Client: The target is a cysteine methyltransferase from Flavobacteriales, possibly one domain of it: MIIPIVQTKSEIANSIKKDLILEVELNGKMKFDQILDIINQKMGICYRLLNANVEYIDGNNFGSFQLRIYATHEESQQVEFFLNKNKLLNTTVEYTCRKYS

The starting nanobody is: QVQLVESGGGLVQAGDSLRVSCAGSGFTDSPPAMGWFRQAPGKEREFVASILWEEFTLYADSVRGRFTISRDNAESMMYLQMNSLKPEDTAVYYCAATQDEYGLAIRERNYEYWGQGTQVTVSS

Predicted complex (target, then binder):
């Protein structure tokens, strides 16, 4: 059974989850698996790993990866804050299907 | 023993400004996340604003542009500056805090510590 959450109309608009493509560059300090665990286990954000090019050089993670995450605007802002605080270069774009291509 | 105490609530007219404050005590280390929630009569408690560290702020759409959250870790204080108040802002305002730096700050269930609330009433 899903327990409904009653929200104001404006809060409903902000709480709409969207598919977002998140690209992250590893910086040799934070581990790839740790980043994924924080996003999913600590934040509770669902993701699908789309692609990763990760190298281990002297035990440190370098490279990049892409996630498809299912998140509200506010949730994605907090993900961005987490990445920025740990000096992980990142970009986020909305996933859109092309209507006319 | 952690305690949060709100102050600064009151009765104001629509269009007025008001600042509510939250004094924290008993924390071993400053909590990474603090926030404001509010509850109007007959409604569920709702998210208003949060601040992670002294750096990252989030706001509910209904208050964005009108409310400003801030904190002063040296004084163990958090503030909510409320401008352009509307009757629909009438509620009991609660401050909350948690030591969980990663949980989503908009979710009230992630907050471990809560104050008793301060009443804000906005008349038309």
């Amino acid at each position: 059974m899903i327990i409904p959450i009653v929200q104001t109309k404006s809060e409903i608009a902000n709480s709409i989850k969207k598919d977002l493509i998140l690209e992250v560059e590893l910086n040799g300090k934070m581990k790839f698996d740790q980043i994924l665990d924080i996003i999913n286990q600590k934040m509770g954000i669902c993701y699908r790993l789309l692609n990763a090019n990760v190298e281990y050089i002297d035990g440190n993670n370098f490279g990049s990866f892409q996630l498809r995450i299912y998140a509200t605007h506010e949730e994605s802002q907090q993900v961005e804050f987490f990445l920025n605080k740990n000096k992980l270069l990142n970009t986020t774009v909305e996933y859109t299907c092309r209507k006319y291509s | 023993q952690v305690q949060l105490v709100e102050s600064g609530g009151g009765l104001v007219q629509a269009g007025d400004s008001l600042r509510v404050s939250c004094a924290g005590s008993g924390f071993t280390d400053s909590p990474p996340a603090m926030g404001w929630f509010r509850q109007a009569p007959g409604k569920e408690r709702e998210f208003v604003a949060s601040i992670l560290w002294e750096e990252f702020t989030l706001y509910a759409d209904s208050v964005r542009g009108r409310f400003t959250i801030s904190r002063d870790n040296a004084e163990s204080m958090m503030y909510l500056q409320m401008n352009s108040l509307k009757p629909e802002d009438t509620a009991v305002y609660y401050c909350a805090a948690t030591q969980d730096e990663y949980g989503l700050a908009i979710r009230e269930r992630n907050y471990e510590y809560w104050g008793q609330g301060t009443q804000v009433t906005v008349s038309s």

Consultant: All the structures and binding outcomes we discuss are computed predictions, not measurements.

Client: The first round is L58R, numbering sequentially along each chain. What happens?

Consultant: The binder's Leu58, in CDR2, rests against the target's Glu74 and Gln77. Predicted binding is reduced. Arginine might seem a natural partner for glutamate, but no reliable pose emerges to show what goes amiss. The starting design remains the current lead.

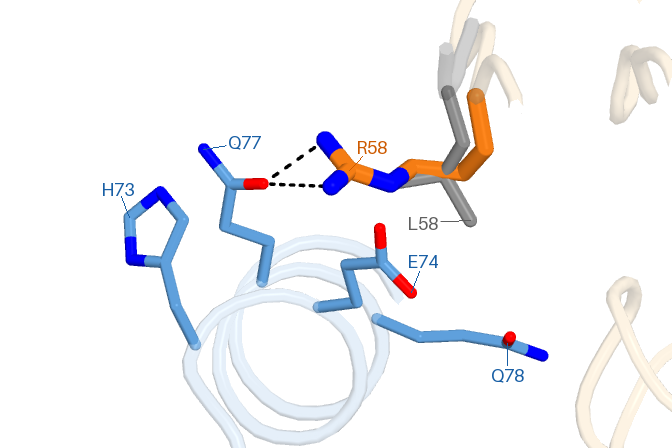
L58R beside target Glu74, Gln77 and Gln78, with the old side chain gray, the new one orange and target residues blue. These views use one predicted model apiece and draw its polar contacts as dashes; the description keeps to bonds found in a majority of the models.

Client: What about E101L, in CDR3?

Consultant: The binder's Glu101 only grazes target Gln78. The mutation is predicted to be severely damaging. The variant has no dependable pose, and so faint an original contact does not explain the loss.

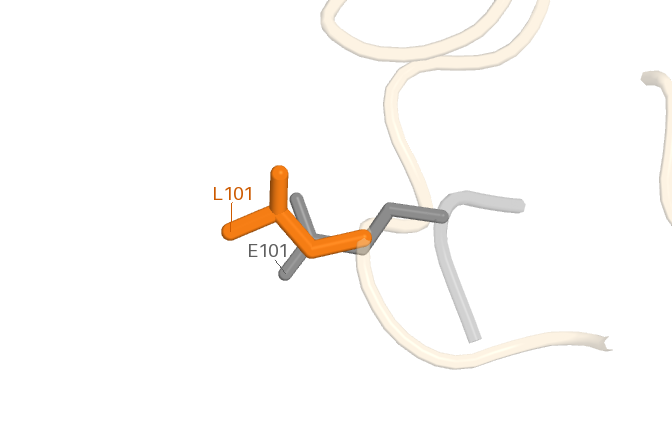
E101L, with no target residue near enough to draw.

Client: And Y102F?

Consultant: The binder's Tyr102 lies against target Ile38, Lys42 and Phe82. Predicted binding is essentially unchanged, and the current lead keeps tyrosine. Phenylalanine touches the same residues, suggesting that the ring does the work and the hydroxyl is dispensable.

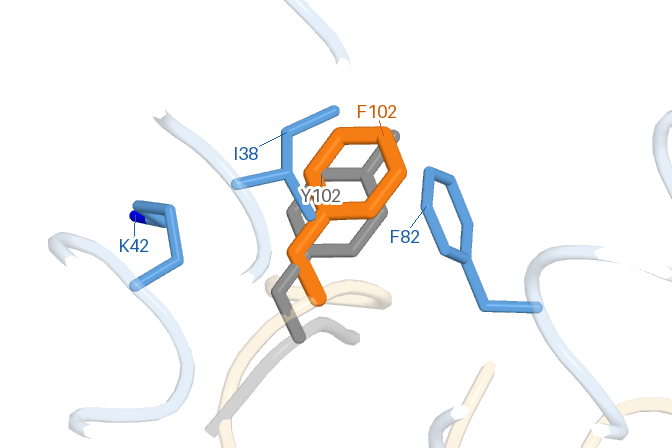
Y102F with target Ile38, Lys42 and Phe82.

Client: How does E101N fare?

Consultant: This puts a shorter, neutral amide in place of the glutamate that skims target Gln78. Predicted binding is reduced, and the pose is uncertain. Asparagine costs less than leucine, so polarity or charge may help this loop hold its shape.

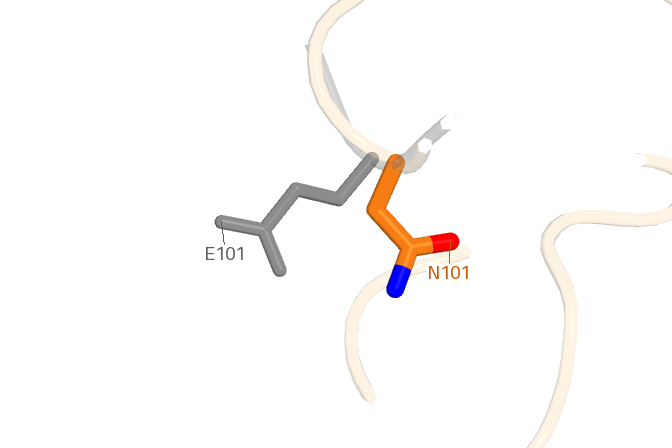
E101N, with no target residue within drawing range.

Client: What does L58Y do?

Consultant: A large aromatic ring replaces the leucine next to target Glu74 and Gln77. Predicted binding is sharply reduced. No trustworthy pose results, so it is only a guess that the rigid ring fits poorly here.

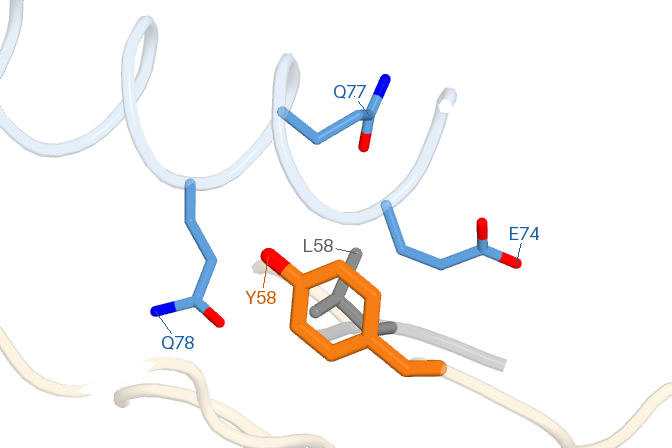
L58Y with target Glu74, Gln77 and Gln78.

Client: And L104T?

Consultant: The binder's Leu104 nestles among target Met43, Glu75 and Gln78. Threonine is predicted to be highly damaging, and the binder cannot be placed with confidence. A short, polar side chain probably cannot cover the surface that leucine does.

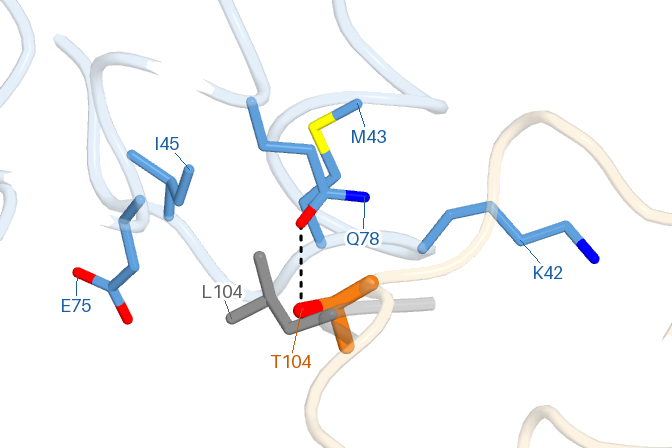
L104T with target Lys42, Met43, Ile45, Glu75 and Gln78.

Client: What comes of R107Y?

Consultant: The binder's Arg107, in CDR3, forms a salt bridge with target Glu75. Predicted binding is improved, and this variant becomes the current lead. Tyrosine both hydrogen-bonds to Glu75 and lies against it, while binder Leu104 gains contact with target Ile45. A polar bond combined with packing seems worth more here than the charge pair.

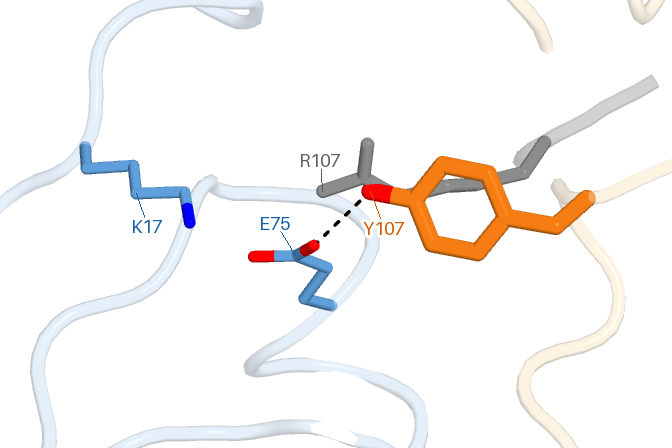
R107Y with target Lys17 and Glu75.

Client: With Tyr107 in the binder, what does L58R do?

Consultant: The leucine still touches target Glu74 and Gln77. Arginine is again predicted to be damaging, so leucine stays. This time it hydrogen-bonds to target Gln78 and the backbone of Glu74, and CDR3 picks up contacts. However, binder Leu52 and Phe56 come away from Gln78, and binder Arg64 loses its salt bridge to Glu74. Accommodating arginine may cost more than its new bonds repay.

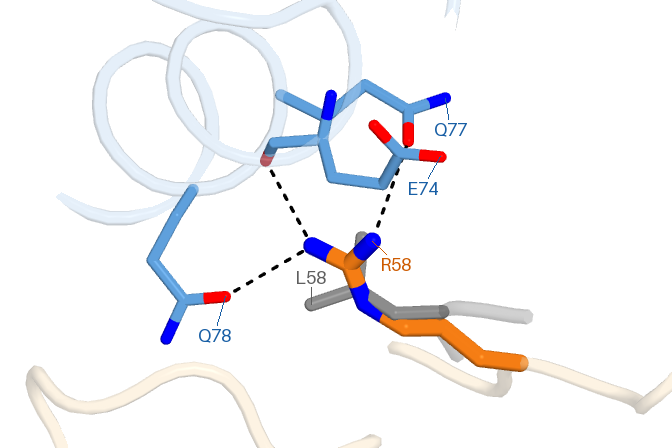
L58R with target Glu74, Gln77 and Gln78.

Client: What about L58M together with Y107F?

Consultant: Binder Leu58 meets target Glu74 and Gln77, while binder Tyr107 bonds to and rests on target Glu75. The pair reduces predicted binding and is dropped. Methionine keeps only the Glu74 contact, phenylalanine hardly reaches Glu75, and binder Arg64 again loses its salt bridge. The missing hydroxyl is a plausible cause, but the two effects cannot be separated.

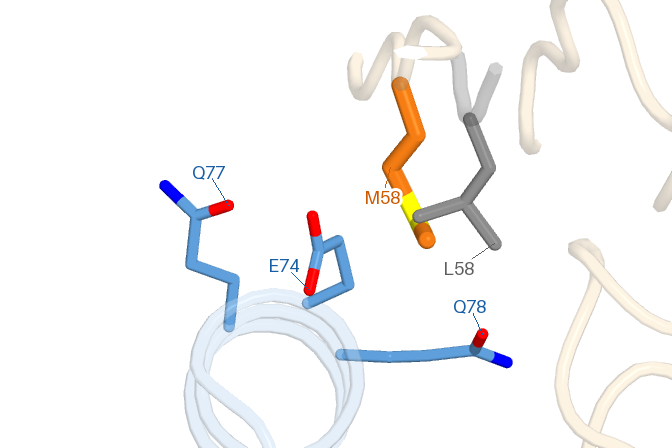
L58M with target Glu74, Gln77 and Gln78.

Client: How does E55W turn out?

Consultant: The binder's Glu55, in CDR2, makes a salt bridge with target Lys85. Tryptophan is predicted to be tolerated, with no clear gain, so it is not adopted. It settles against target Phe81, and that aromatic contact may offset the lost charge pair.

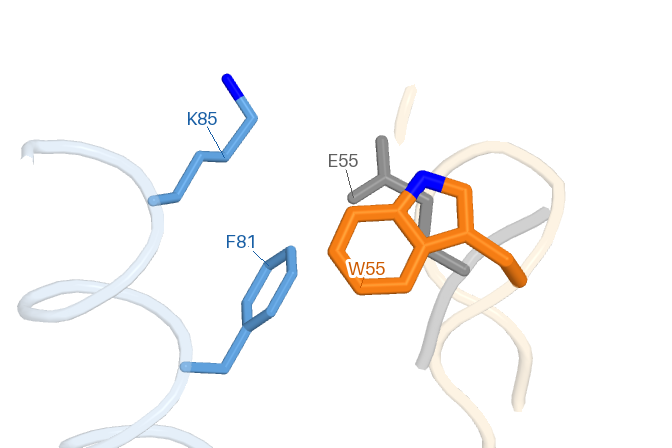
E55W with target Phe81 and Lys85.

Client: And the round with L104Q and I106L?

Consultant: Binder Leu104 now contacts target Met43, Ile45, Glu75 and Gln78, and binder Ile106 touches target Glu74. Predicted binding is reduced. Gln104 misses Ile45 but keeps the rest, Leu106 still meets Glu74, and binder Asp100 gains a salt bridge to target Lys42. As with threonine, a polar group at 104 may suit this partly hydrophobic patch poorly, though I106L could contribute.

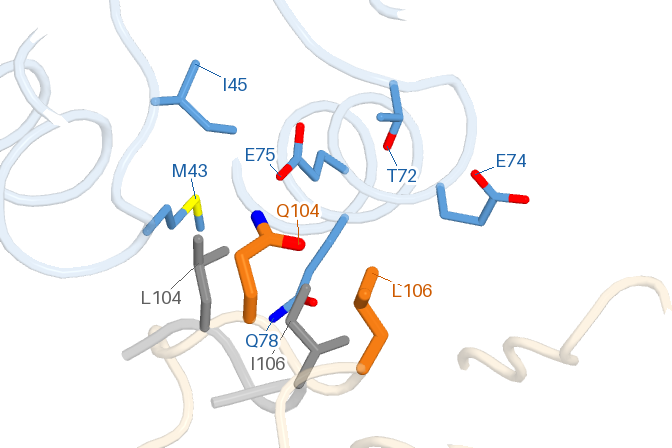
L104Q and I106L with target Met43, Ile45, Glu74, Glu75 and Gln78.

Client: What happens with F56Y and Q99L?

Consultant: Binder Phe56 lies across target Gln77, Gln78 and Phe81, whereas binder Gln99 has no lasting target contact. Together the mutations are predicted to be damaging. Tyr56 loses Gln78, Leu99 makes no stable contact either, and binder Leu58 parts from target Glu74. The added hydroxyl may displace the ring, or Leu99 may alter CDR3 indirectly.

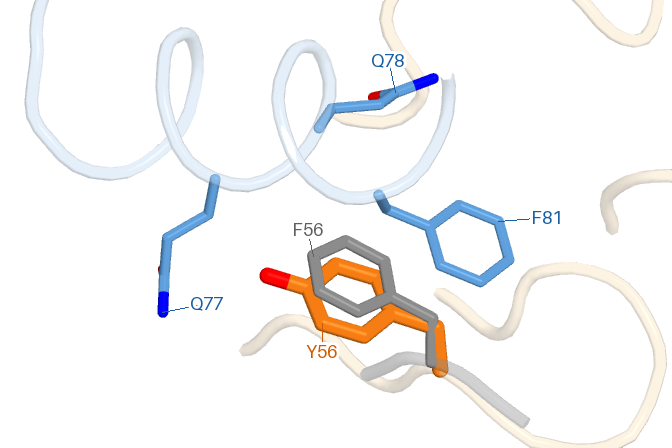
F56Y with target Gln77, Gln78 and Phe81.

Client: What about E101T?

Consultant: The binder's Glu101 still only brushes target Gln78. Predicted binding is reduced. Threonine touches Gln78 just as lightly, but the pose shifts and binder Glu55 loses its salt bridge to target Lys85. With leucine and asparagine also unfavorable, glutamate may support the binding geometry indirectly.

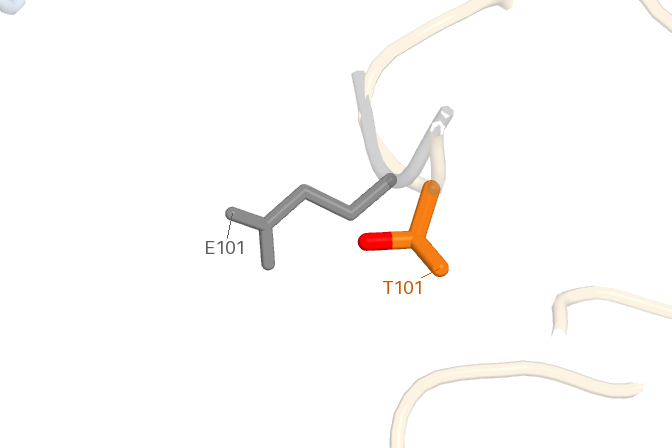
E101T, with the old binder laid onto the new pose and no target residue close enough to draw.

Client: How do W53R and F56L do together?

Consultant: Binder Trp53 leans on target Phe81 and Lys85, and binder Phe56 on target Gln77, Gln78 and Phe81. Predicted binding is about unchanged, so the current lead stands. Arg53 sits near the like-charged Lys85, and Leu56 retains only Phe81. Binder Glu54 now touches Phe81 and takes over the Lys85 salt bridge from its neighbor Glu55, which may compensate.

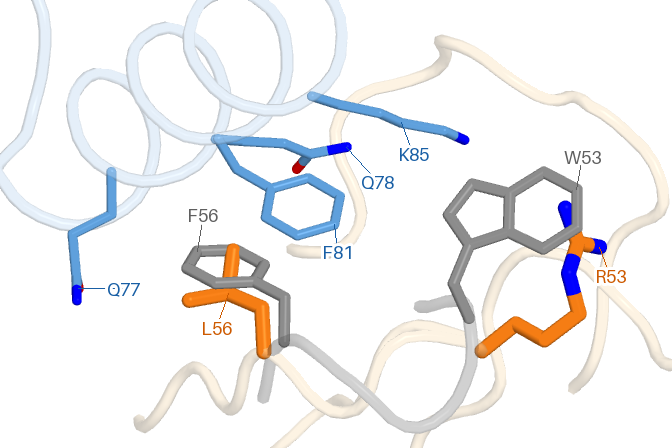
W53R and F56L with target Gln77, Gln78, Phe81 and Lys85.

Client: And W53Q with I106T?

Consultant: These replace the tryptophan on target Phe81 and Lys85 and the isoleucine on target Glu74. The combination is predicted to be strongly damaging. Gln53 scarcely reaches either partner, Thr106 still touches Glu74, and binder Glu55 loses its bridge to Lys85. This time nothing takes over, which may explain the loss, although neither mutation is tested alone.

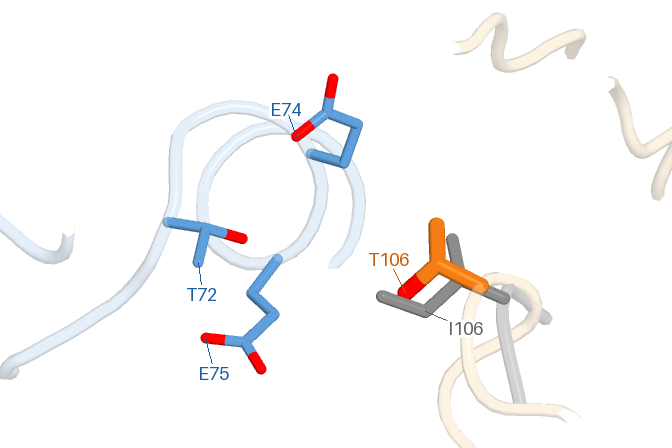
I106T with target Thr72, Glu74 and Glu75.

Client: What does A105V do?

Consultant: The binder's Ala105 hydrogen-bonds through its backbone to target Gln78. Valine is predicted to be advantageous and joins Tyr107 in the current lead. The backbone bond survives and the larger side chain now presses against Gln78, probably filling space that alanine leaves empty.

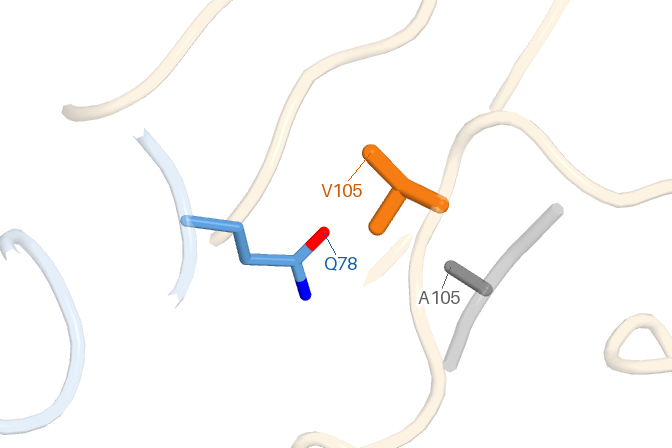
A105V with target Gln78.

Client: What about L58K with G103L?

Consultant: In the current lead, binder Leu58 touches target Glu74, and binder Gly103 makes a backbone hydrogen bond to target Gln78. Predicted binding is improved, and both mutations are carried forward. Lys58 stays against Glu74, adds a salt bridge to it and hydrogen-bonds to target Gln77. Leu103 keeps the backbone bond and reaches target Lys42.

Elsewhere, binder Asp61 gains a hydrogen bond to target Asn14, and binder Asp100 a salt bridge to Lys42, while binder Leu52 and Leu104 lose target Gln78 and Ile45, respectively. Lysine may pair with Glu74 in a way arginine does not, but either mutation could account for the gain.

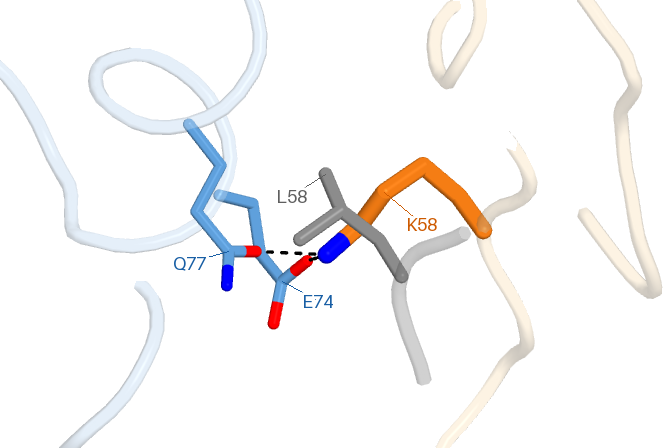
L58K with target Glu74 and Gln77.

Client: And D100Y?

Consultant: The binder's Asp100 rests against target Lys42 and forms a salt bridge with it. Predicted binding is greatly reduced, and no reliable pose is found. The lost negative charge, the added bulk or both could be responsible.

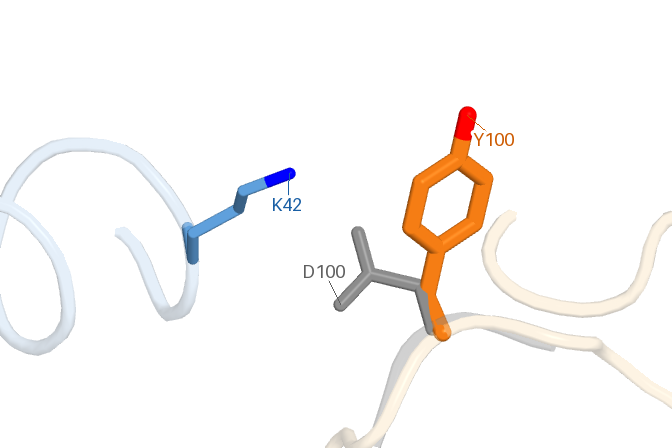
D100Y, laid onto the earlier design's pose, with target Lys42.

Client: Which design comes out best overall?

Consultant: The one carrying L58K, G103L, A105V and R107Y. Its predicted binding is greatly improved over the start, and its interface is modelled with confidence. Its sequence is: QVQLVESGGGLVQAGDSLRVSCAGSGFTDSPPAMGWFRQAPGKEREFVASILWEEFTKYADSVRGRFTISRDNAESMMYLQMNSLKPEDTAVYYCAATQDEYLLVIYERNYEYWGQGTQVTVSS

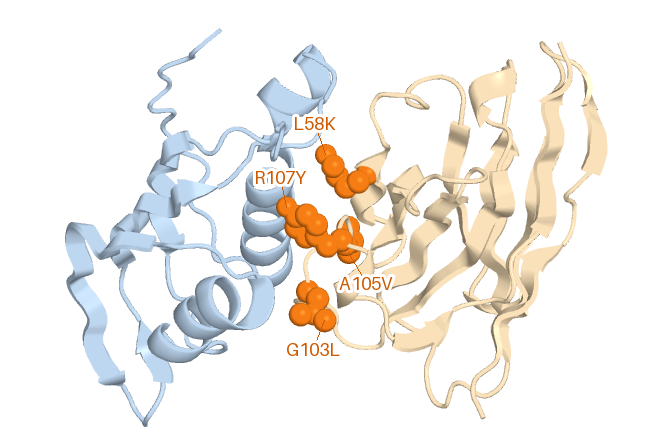
The final complex, with the target pale blue, the binder pale orange and side chains that differ from the start as orange spheres.

Client: So what does this target want from a binder?

Consultant: The predictions favor keeping polar bonds to its helices while adding packing around them. In CDR3, that means backbone hydrogen bonds from positions 103 and 105 to target Gln78, with valine at 105, and a tyrosine at 107 for target Glu75. They also favor an aromatic ring at 102 against target Ile38, Lys42 and Phe82, leucine at 104 by target Met43, and aspartate at 100 facing Lys42.

In CDR2, they favor hydrophobic cover for target Phe81, supplied by Leu52, Trp53 and Phe56, and an acid near target Lys85, though this region accepts some trades. Lysine at 58, facing target Glu74 and Gln77, is supported only in company with leucine at 103.

The predictions argue against arginine or tyrosine at binder position 58, tyrosine at 100, polar replacements at 104, and making 53 and 106 smaller and polar together. They also favor leaving the binder's Glu101 alone, however little of the target it touches.